Design review of a nanobody against a Flavobacteriales SiaC family protein

The target is a SiaC family regulatory phosphoprotein domain-containing protein from Flavobacteriales. The site is mostly helical, with a hydrophobic patch bordered by polar and charged side chains.

Target sequence: MDNNLSNNLLIKEGKNTPKVVGNTNLSELIFKGNSYPENVLQFYTPIFNWIEELKNEKNEITVDCQFYYIASSSVIAFLKLLQKVESTFEKENIKFIWKYEEGDDDIKKIGQDYSTILNTPIEIIEVEES

Starting nanobody sequence: DVQLQASGGGSVQAGGSLRLSCVASQNLGTNVVRGWYRQVPGSQRERVALIFFDLTFYAGSVEGRFTISRDNAKNSIYLQMNNLKPEDSAVYYCRARYGDVYWGQGTQVTVSS

Predicted complex (target, then binder):
């Protein structure tokens, strides 16, 4: 099986940035952690590039997100990233999952705002705090 | 509770312009999605335009003709509607999500050919 590991995206969790895993074979893009980078454009640009490259090999994508804190500049950048997914893949081939810990109303609210703006449904899921 | 007061509707001929206003009873900030929806009798309300921070979003049928804007000092959003068409005739409602969802009362826009 010829795997395209050179097409995978791995961003390790940083001080101010989430872990990001783009698995080309599974058509999955996973975010987990906090997002308040000093340079939001610099952090998110490689992820935008990976999404554009993924369309050359896949017709579908799942974006699975669990943020514990996300600053306003990242809220805006992440919205643009989800819109990039919408413009890159057909709506019926996109799955958006937004996870928030029980009691984290601020994160829940952001997912609801994204759902209002985007044309693709977002599955907003409460998860237990660990 | 948030109250939203919409105004600016009216009757115009096709090709004309109108500007809708929606004032909120308190400052909602920029991190709140606000916007305009419209409804024709017998149909569901449809999204027309949204504003979130400095980002704007439009239904395809109005893009290039309608412009949403915000004045935070006046707790207000606006919808500038240019080159109006008969199919733009509807009751227009403003909406904000501030915890819960709030709706203004409708303002009628009627475009005659």
């Amino acid at each position: 099986m010829d795997n395209n590991l050179s097409n995978n995206l791995l961003i390790k969790e940083g001080k101010n940035t989430p872990k990001v895993v783009g698995n080309t074979n599974l058509s999955e893009l996973i975010f987990k952690g906090n997002s308040y980078p000093e340079n939001v454009l610099q952090f998110y640009t490689p992820i935008f590039n990976w999404i554009e490259e993924l369309k050359n090999e896949k017709n579908e994508i799942t974006v699975d997100c669990q943020f514990y804190y996300i600053a306003s500049s990242s809220v805006i950048a992440f919205l643009k990233l989800l819109q990039k997914v919408e413009s890159t893949f057909e709506k019926e081939n996109i799955k958006f999952i937004w996870k928030y810990e029980e009691g984290d109303d601020d994160i829940k609210k952001i997912g609801q705002d994204y759902s209002t703006i985007l044309n693709t449904p977002i599955e907003i899921i409460e998860v237990e705090e660990s | 509770d948030v109250q939203l007061q919409a105004s600016g509707g009216g009757s115009v001929q096709a090709g004309g312009s109108l500007r809708l206003s929606c004032v909120a009873s308190q400052n909602l900030g920029t991190n709140v999605v606000r916007g305009w929806y419209r409804q024709v009798p017998g149909s569901q309300r449809e999204r027309v335009a949204l504003i979130f921070f400095d980002l704007t979003f439009y239904a395809g049928s109005v893009e290039g003709r309608f412009t949403i804007s915000r004045d935070n000092a006046k707790n207000s959003i606006y919808l500038q509607m240019n080159n109006l068409k008969p199919e733009d005739s509807a009751v227009y409602y403003c909406r904000a999500r501030y915890g819960d969802v709030y709706w203004g009362q409708g303002t009628q826009v009627t475009v005659s050919s």

On the target, the patch includes Val75, Ile76, Leu79 and Ile117, and its border includes Lys109, Gln112, Asp113 and Thr116. Numbering runs sequentially along each chain and follows no antibody scheme. Each trial mutates the template, meaning the best nanobody so far. All structures and outcomes are computational predictions, untested by experiment.

1. Phe53→Ala is predicted to weaken affinity for the target greatly. In the template, this CDR2 ring rests on target Ser72 and Ile76. Alanine leaves only a methyl group, and the variant cannot be placed reliably, which suggests that the lost packing helps seat the nanobody.

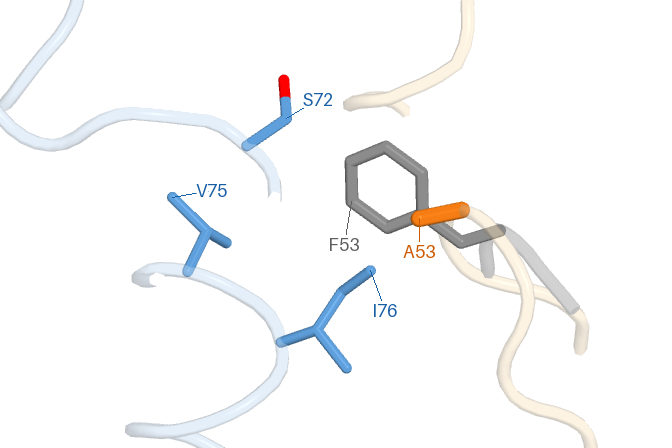
Phe53→Ala, with the old side chain in gray, the new one in orange, and target Ser72, Val75 and Ile76 in blue. Here and below, any dashes link polar atoms that lie close in one sampled model; the text counts only contacts that most of the models share.

2. The Phe57→Ile variant looks, as modelled, like a far worse binder than the template. This CDR2 phenylalanine lies against target Leu79, Gln83 and Ile117. Isoleucine gives no dependable binding position, so hydrophobicity alone seems unable to replace the broad, flat ring.

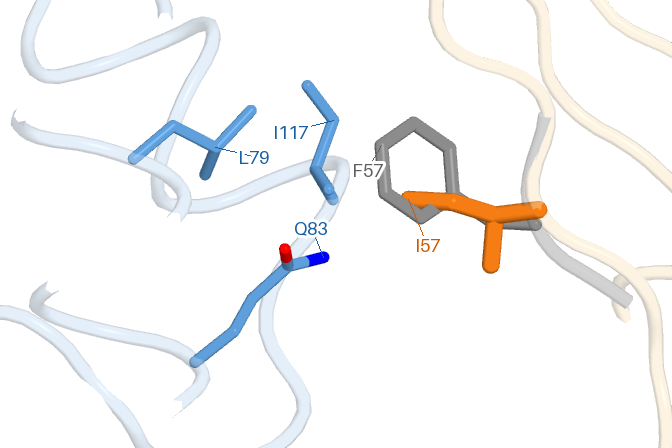
Phe57→Ile beside target Leu79, Gln83 and Ile117.

3. Leu50→Phe versus the template: weaker predicted binding. The CDR2 leucine touches target Thr116 and Ile117, whereas phenylalanine keeps only Thr116. New hydrogen bonds, from binder Arg47 to the target's Leu118 backbone and from binder Arg97 to target Gln112, apparently do not make up for the poorer fit.

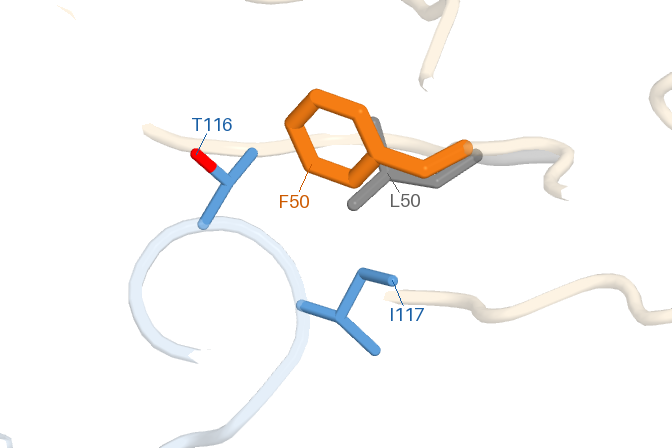
Leu50→Phe beside target Thr116 and Ile117.

4. Variant Phe52→Gly brings a large loss of predicted affinity. This CDR2 ring spans target Val75, Leu79, Asp113 and Ile117. Glycine removes the side chain and makes the backbone more flexible, and either change could explain why no trustworthy complex emerges.

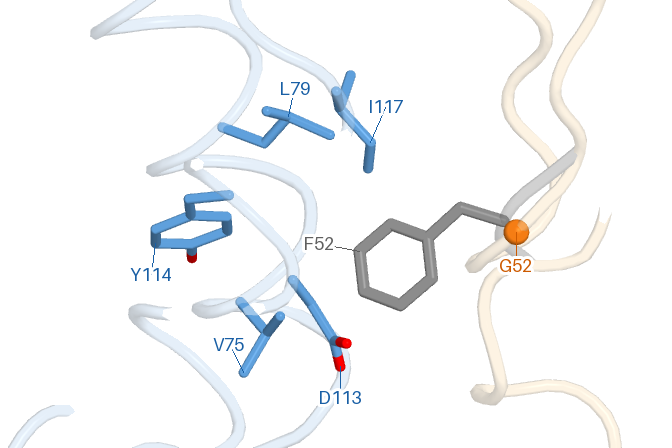
Phe52→Gly laid onto the template's pose, with target Val75, Leu79, Asp113, Tyr114 and Ile117.

5. Following Arg97→Gln, the nanobody is expected to bind more tightly. In CDR3, arginine only leans against target Gln112. Glutamine keeps that contact and adds a hydrogen bond to target Thr116, so the shorter, neutral amide seems better matched to this polar border. The variant becomes the template.

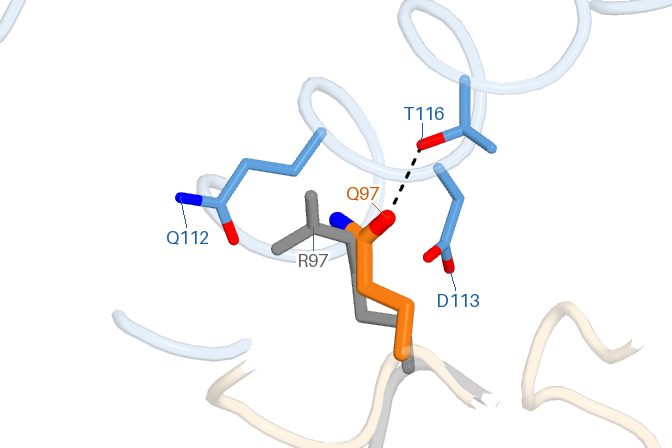
Arg97→Gln beside target Gln112, Asp113 and Thr116.

6. Tyr98→Glu improves predicted affinity for the target. The CDR3 tyrosine has no consistent target contact, and glutamate only grazes target Lys109. Elsewhere, binder Gln97 gains a hydrogen bond to target Asp113, while binder Phe52 stops touching that aspartate. The benefit may come from charge attraction or from the neighbour's new bond, but the contacts cannot separate the two. Glu98 joins Gln97 in the template.

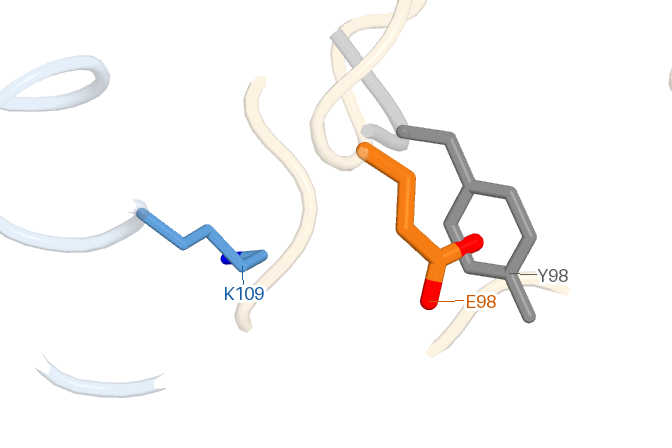
Tyr98→Glu near target Lys109.

7. The Leu50→Phe variant, now made on the updated template, looks like a far worse binder in the prediction. The ring again loses target Ile117, and binder Arg47 again gains a bond to the target's Leu118 backbone. This time binder Gln97 also loses its hydrogen bonds to the target's Gln112 backbone and Asp113. Extra bulk may shift the interface enough to break these bonds, which would explain the larger penalty.

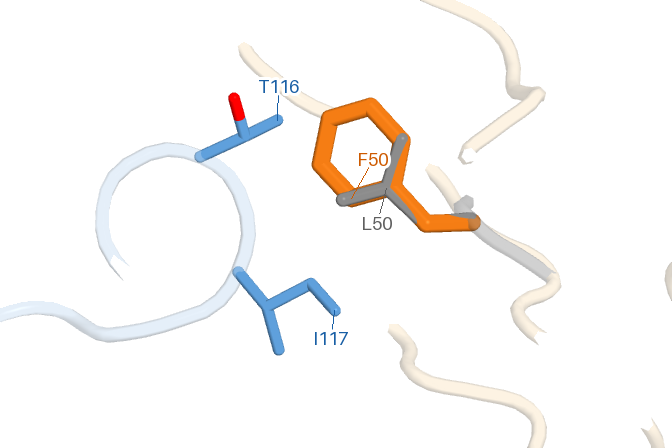
Leu50→Phe with target Thr116 and Ile117.

8. Phe53→Met versus the template: weaker computed binding. Methionine still reaches target Ile76 but gives up Ser72. A long, flexible hydrophobic chain appears to replace only part of the surface that the ring provides.

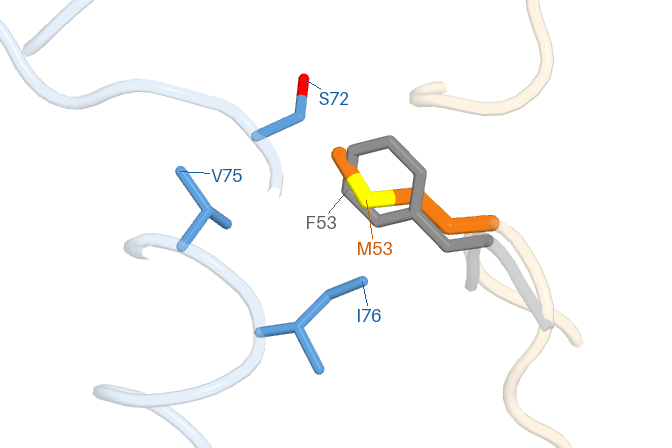
Phe53→Met beside target Ser72, Val75 and Ile76.

9. Variant Gln97→Arg gives a loss of predicted affinity. Glutamine hydrogen-bonds to the target's Asp113, Thr116 and Gln112 backbone, while the restored arginine merely rests on Gln112. The reversal supports the value of those bonds and shows that glutamine is still preferred with binder Glu98 present.

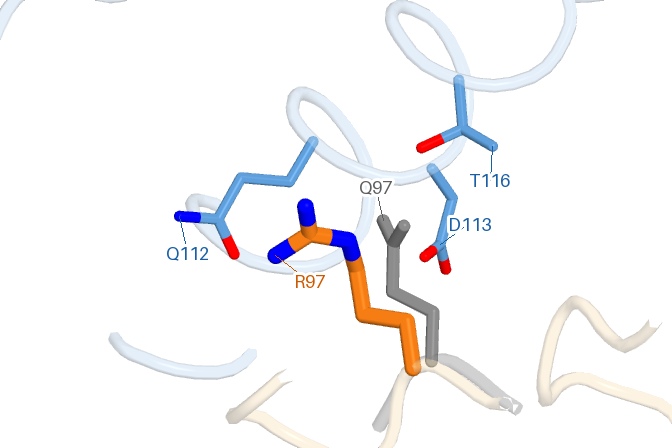
Gln97→Arg beside target Gln112, Asp113 and Thr116.

10. Following Phe52→Leu, the nanobody is expected to bind far less tightly. The template's ring covers target Val75, Leu79 and Ile117, and with leucine the binding position becomes uncertain. A smaller, branched side chain probably cannot bridge these residues as an aromatic ring does.

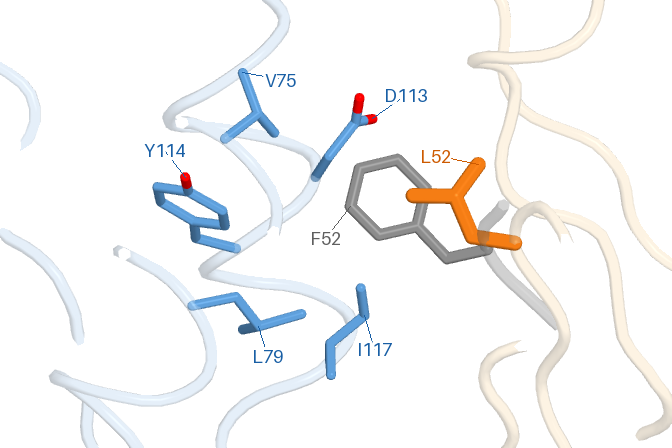
Phe52→Leu laid onto the template's pose, with target Val75, Leu79, Asp113, Tyr114 and Ile117.

11. Phe53→Arg sharply weakens predicted affinity for the target. The ring's contacts with target Ser72 and Ile76 give way to a complex too uncertain to interpret. Arginine has ample length, but its charged tip is probably costly to bury beside isoleucine.

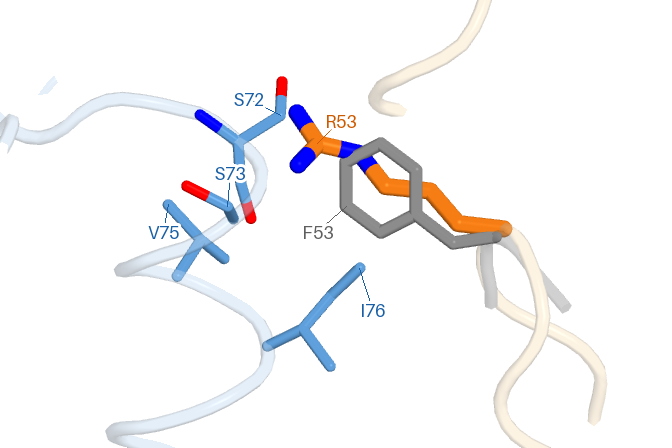
Phe53→Arg laid onto the template's pose, with target Ser72, Ser73, Val75 and Ile76.

12. The Phe57→Leu variant is modelled as a far worse binder than the template. Leucine keeps target Ile117 but loses Leu79, and binder Gln97 loses its bond to target Asp113. Binder Phe52 and Leu55 pick up target Ile76 and Leu79 respectively, without rescuing the design. Together with the isoleucine result, this suggests that the position needs a ring's reach.

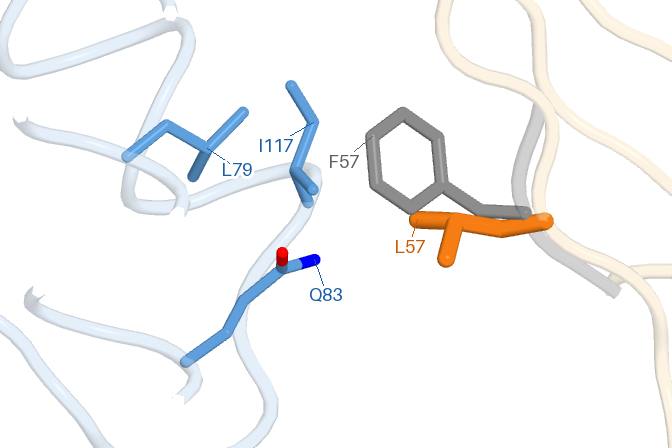
Phe57→Leu beside target Leu79, Gln83 and Ile117.

13. Gly99→Asn versus the template: weaker predicted binding. This CDR3 glycine just brushes target Lys109 and Gln112, and asparagine makes no lasting contact. Such faint contacts hardly explain the result, though glycine may permit a loop shape that asparagine disfavors.

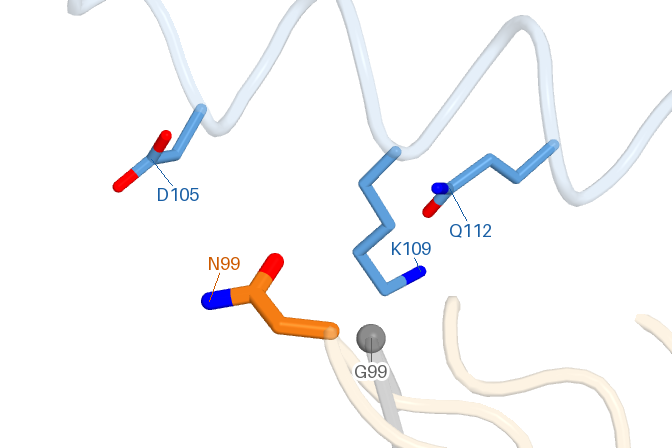
Gly99→Asn near target Asp105, Lys109 and Gln112.

14. Variant Phe53→Val shows a large loss of predicted affinity. Where phenylalanine covers target Ser72 and Ile76, valine yields no reliable placement. It is hydrophobic but probably too short, consistent with the heavy penalty for alanine and the milder one for methionine.

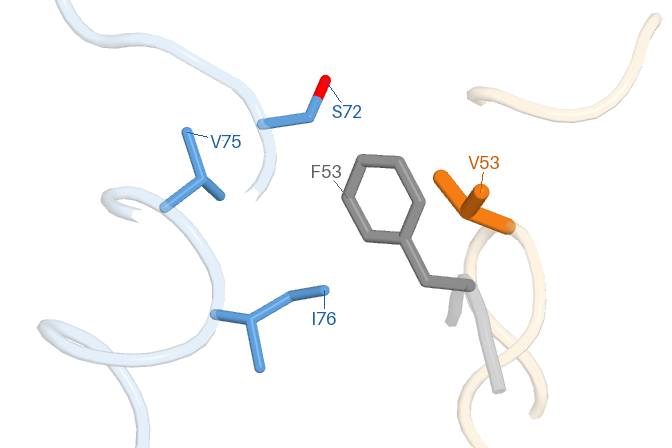
Phe53→Val beside target Ser72, Val75 and Ile76.

15. Following Phe52→Tyr, the nanobody is expected to bind more tightly. Tyrosine preserves the ring's contacts with target Val75, Leu79 and Ile117, and adds both packing and a hydrogen bond with target Asp113. Binder Phe53 also gains contact with target Val75. The hydroxyl seems to suit a spot where the hydrophobic patch meets an acidic side chain, and the mutation is kept.

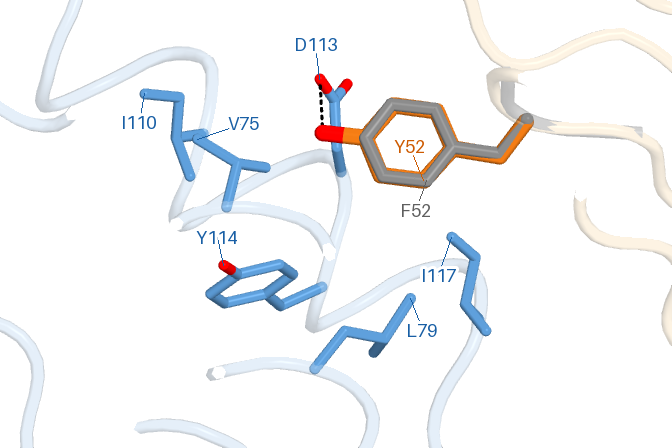
Phe52→Tyr among target Val75, Leu79, Ile110, Asp113, Tyr114 and Ile117.

The best design is Phe52→Tyr + Arg97→Gln + Tyr98→Glu. It is predicted to bind far better than the starting nanobody, and its interface is modelled with confidence.

Final nanobody sequence: DVQLQASGGGSVQAGGSLRLSCVASQNLGTNVVRGWYRQVPGSQRERVALIYFDLTFYAGSVEGRFTISRDNAKNSIYLQMNNLKPEDSAVYYCRAQEGDVYWGQGTQVTVSS

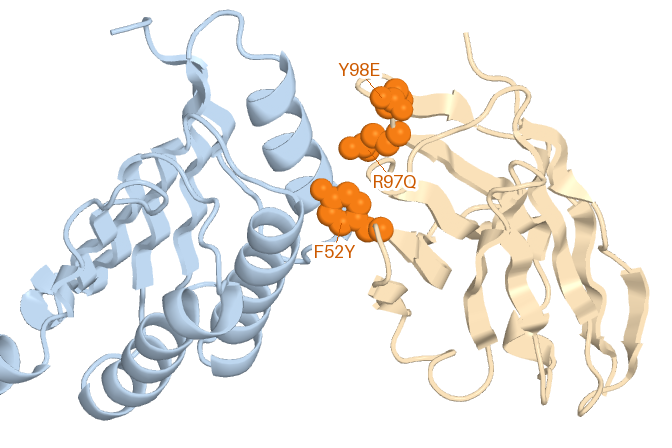
The whole final complex, with the target in pale blue, the binder in pale orange and side chains that differ from the start as orange spheres.

The predictions favor three aromatic CDR2 side chains over the target's hydrophobic patch. Binder Tyr52 spans target Val75, Leu79 and Ile117 while bonding to Asp113. Binder Phe53 covers target Ser72, Val75 and Ile76, and binder Phe57 covers target Leu79 and Ile117. At binder position 50, leucine is preferred to the bulkier phenylalanine.

Along the polar border, the predictions favor binder Gln97, which hydrogen-bonds to the target's Asp113, Thr116 and Gln112 backbone. Binder Glu98 and Gly99 also outperform the alternatives tried, despite little direct contact. Framework Arg47 of the binder bonds to target Asn119 and the backbone of Thr116 and Ile117. In CDR1, Val33 rests on target Asp113 and Ile117, and the Asn31 backbone bonds to target Lys109. No trial mutates these last three binder positions, so their preferences are unknown.

The changes to avoid, on these predictions, are non-aromatic replacements at binder positions 52, 53 and 57, even hydrophobic ones, along with phenylalanine at 50, arginine at 97 and asparagine at 99.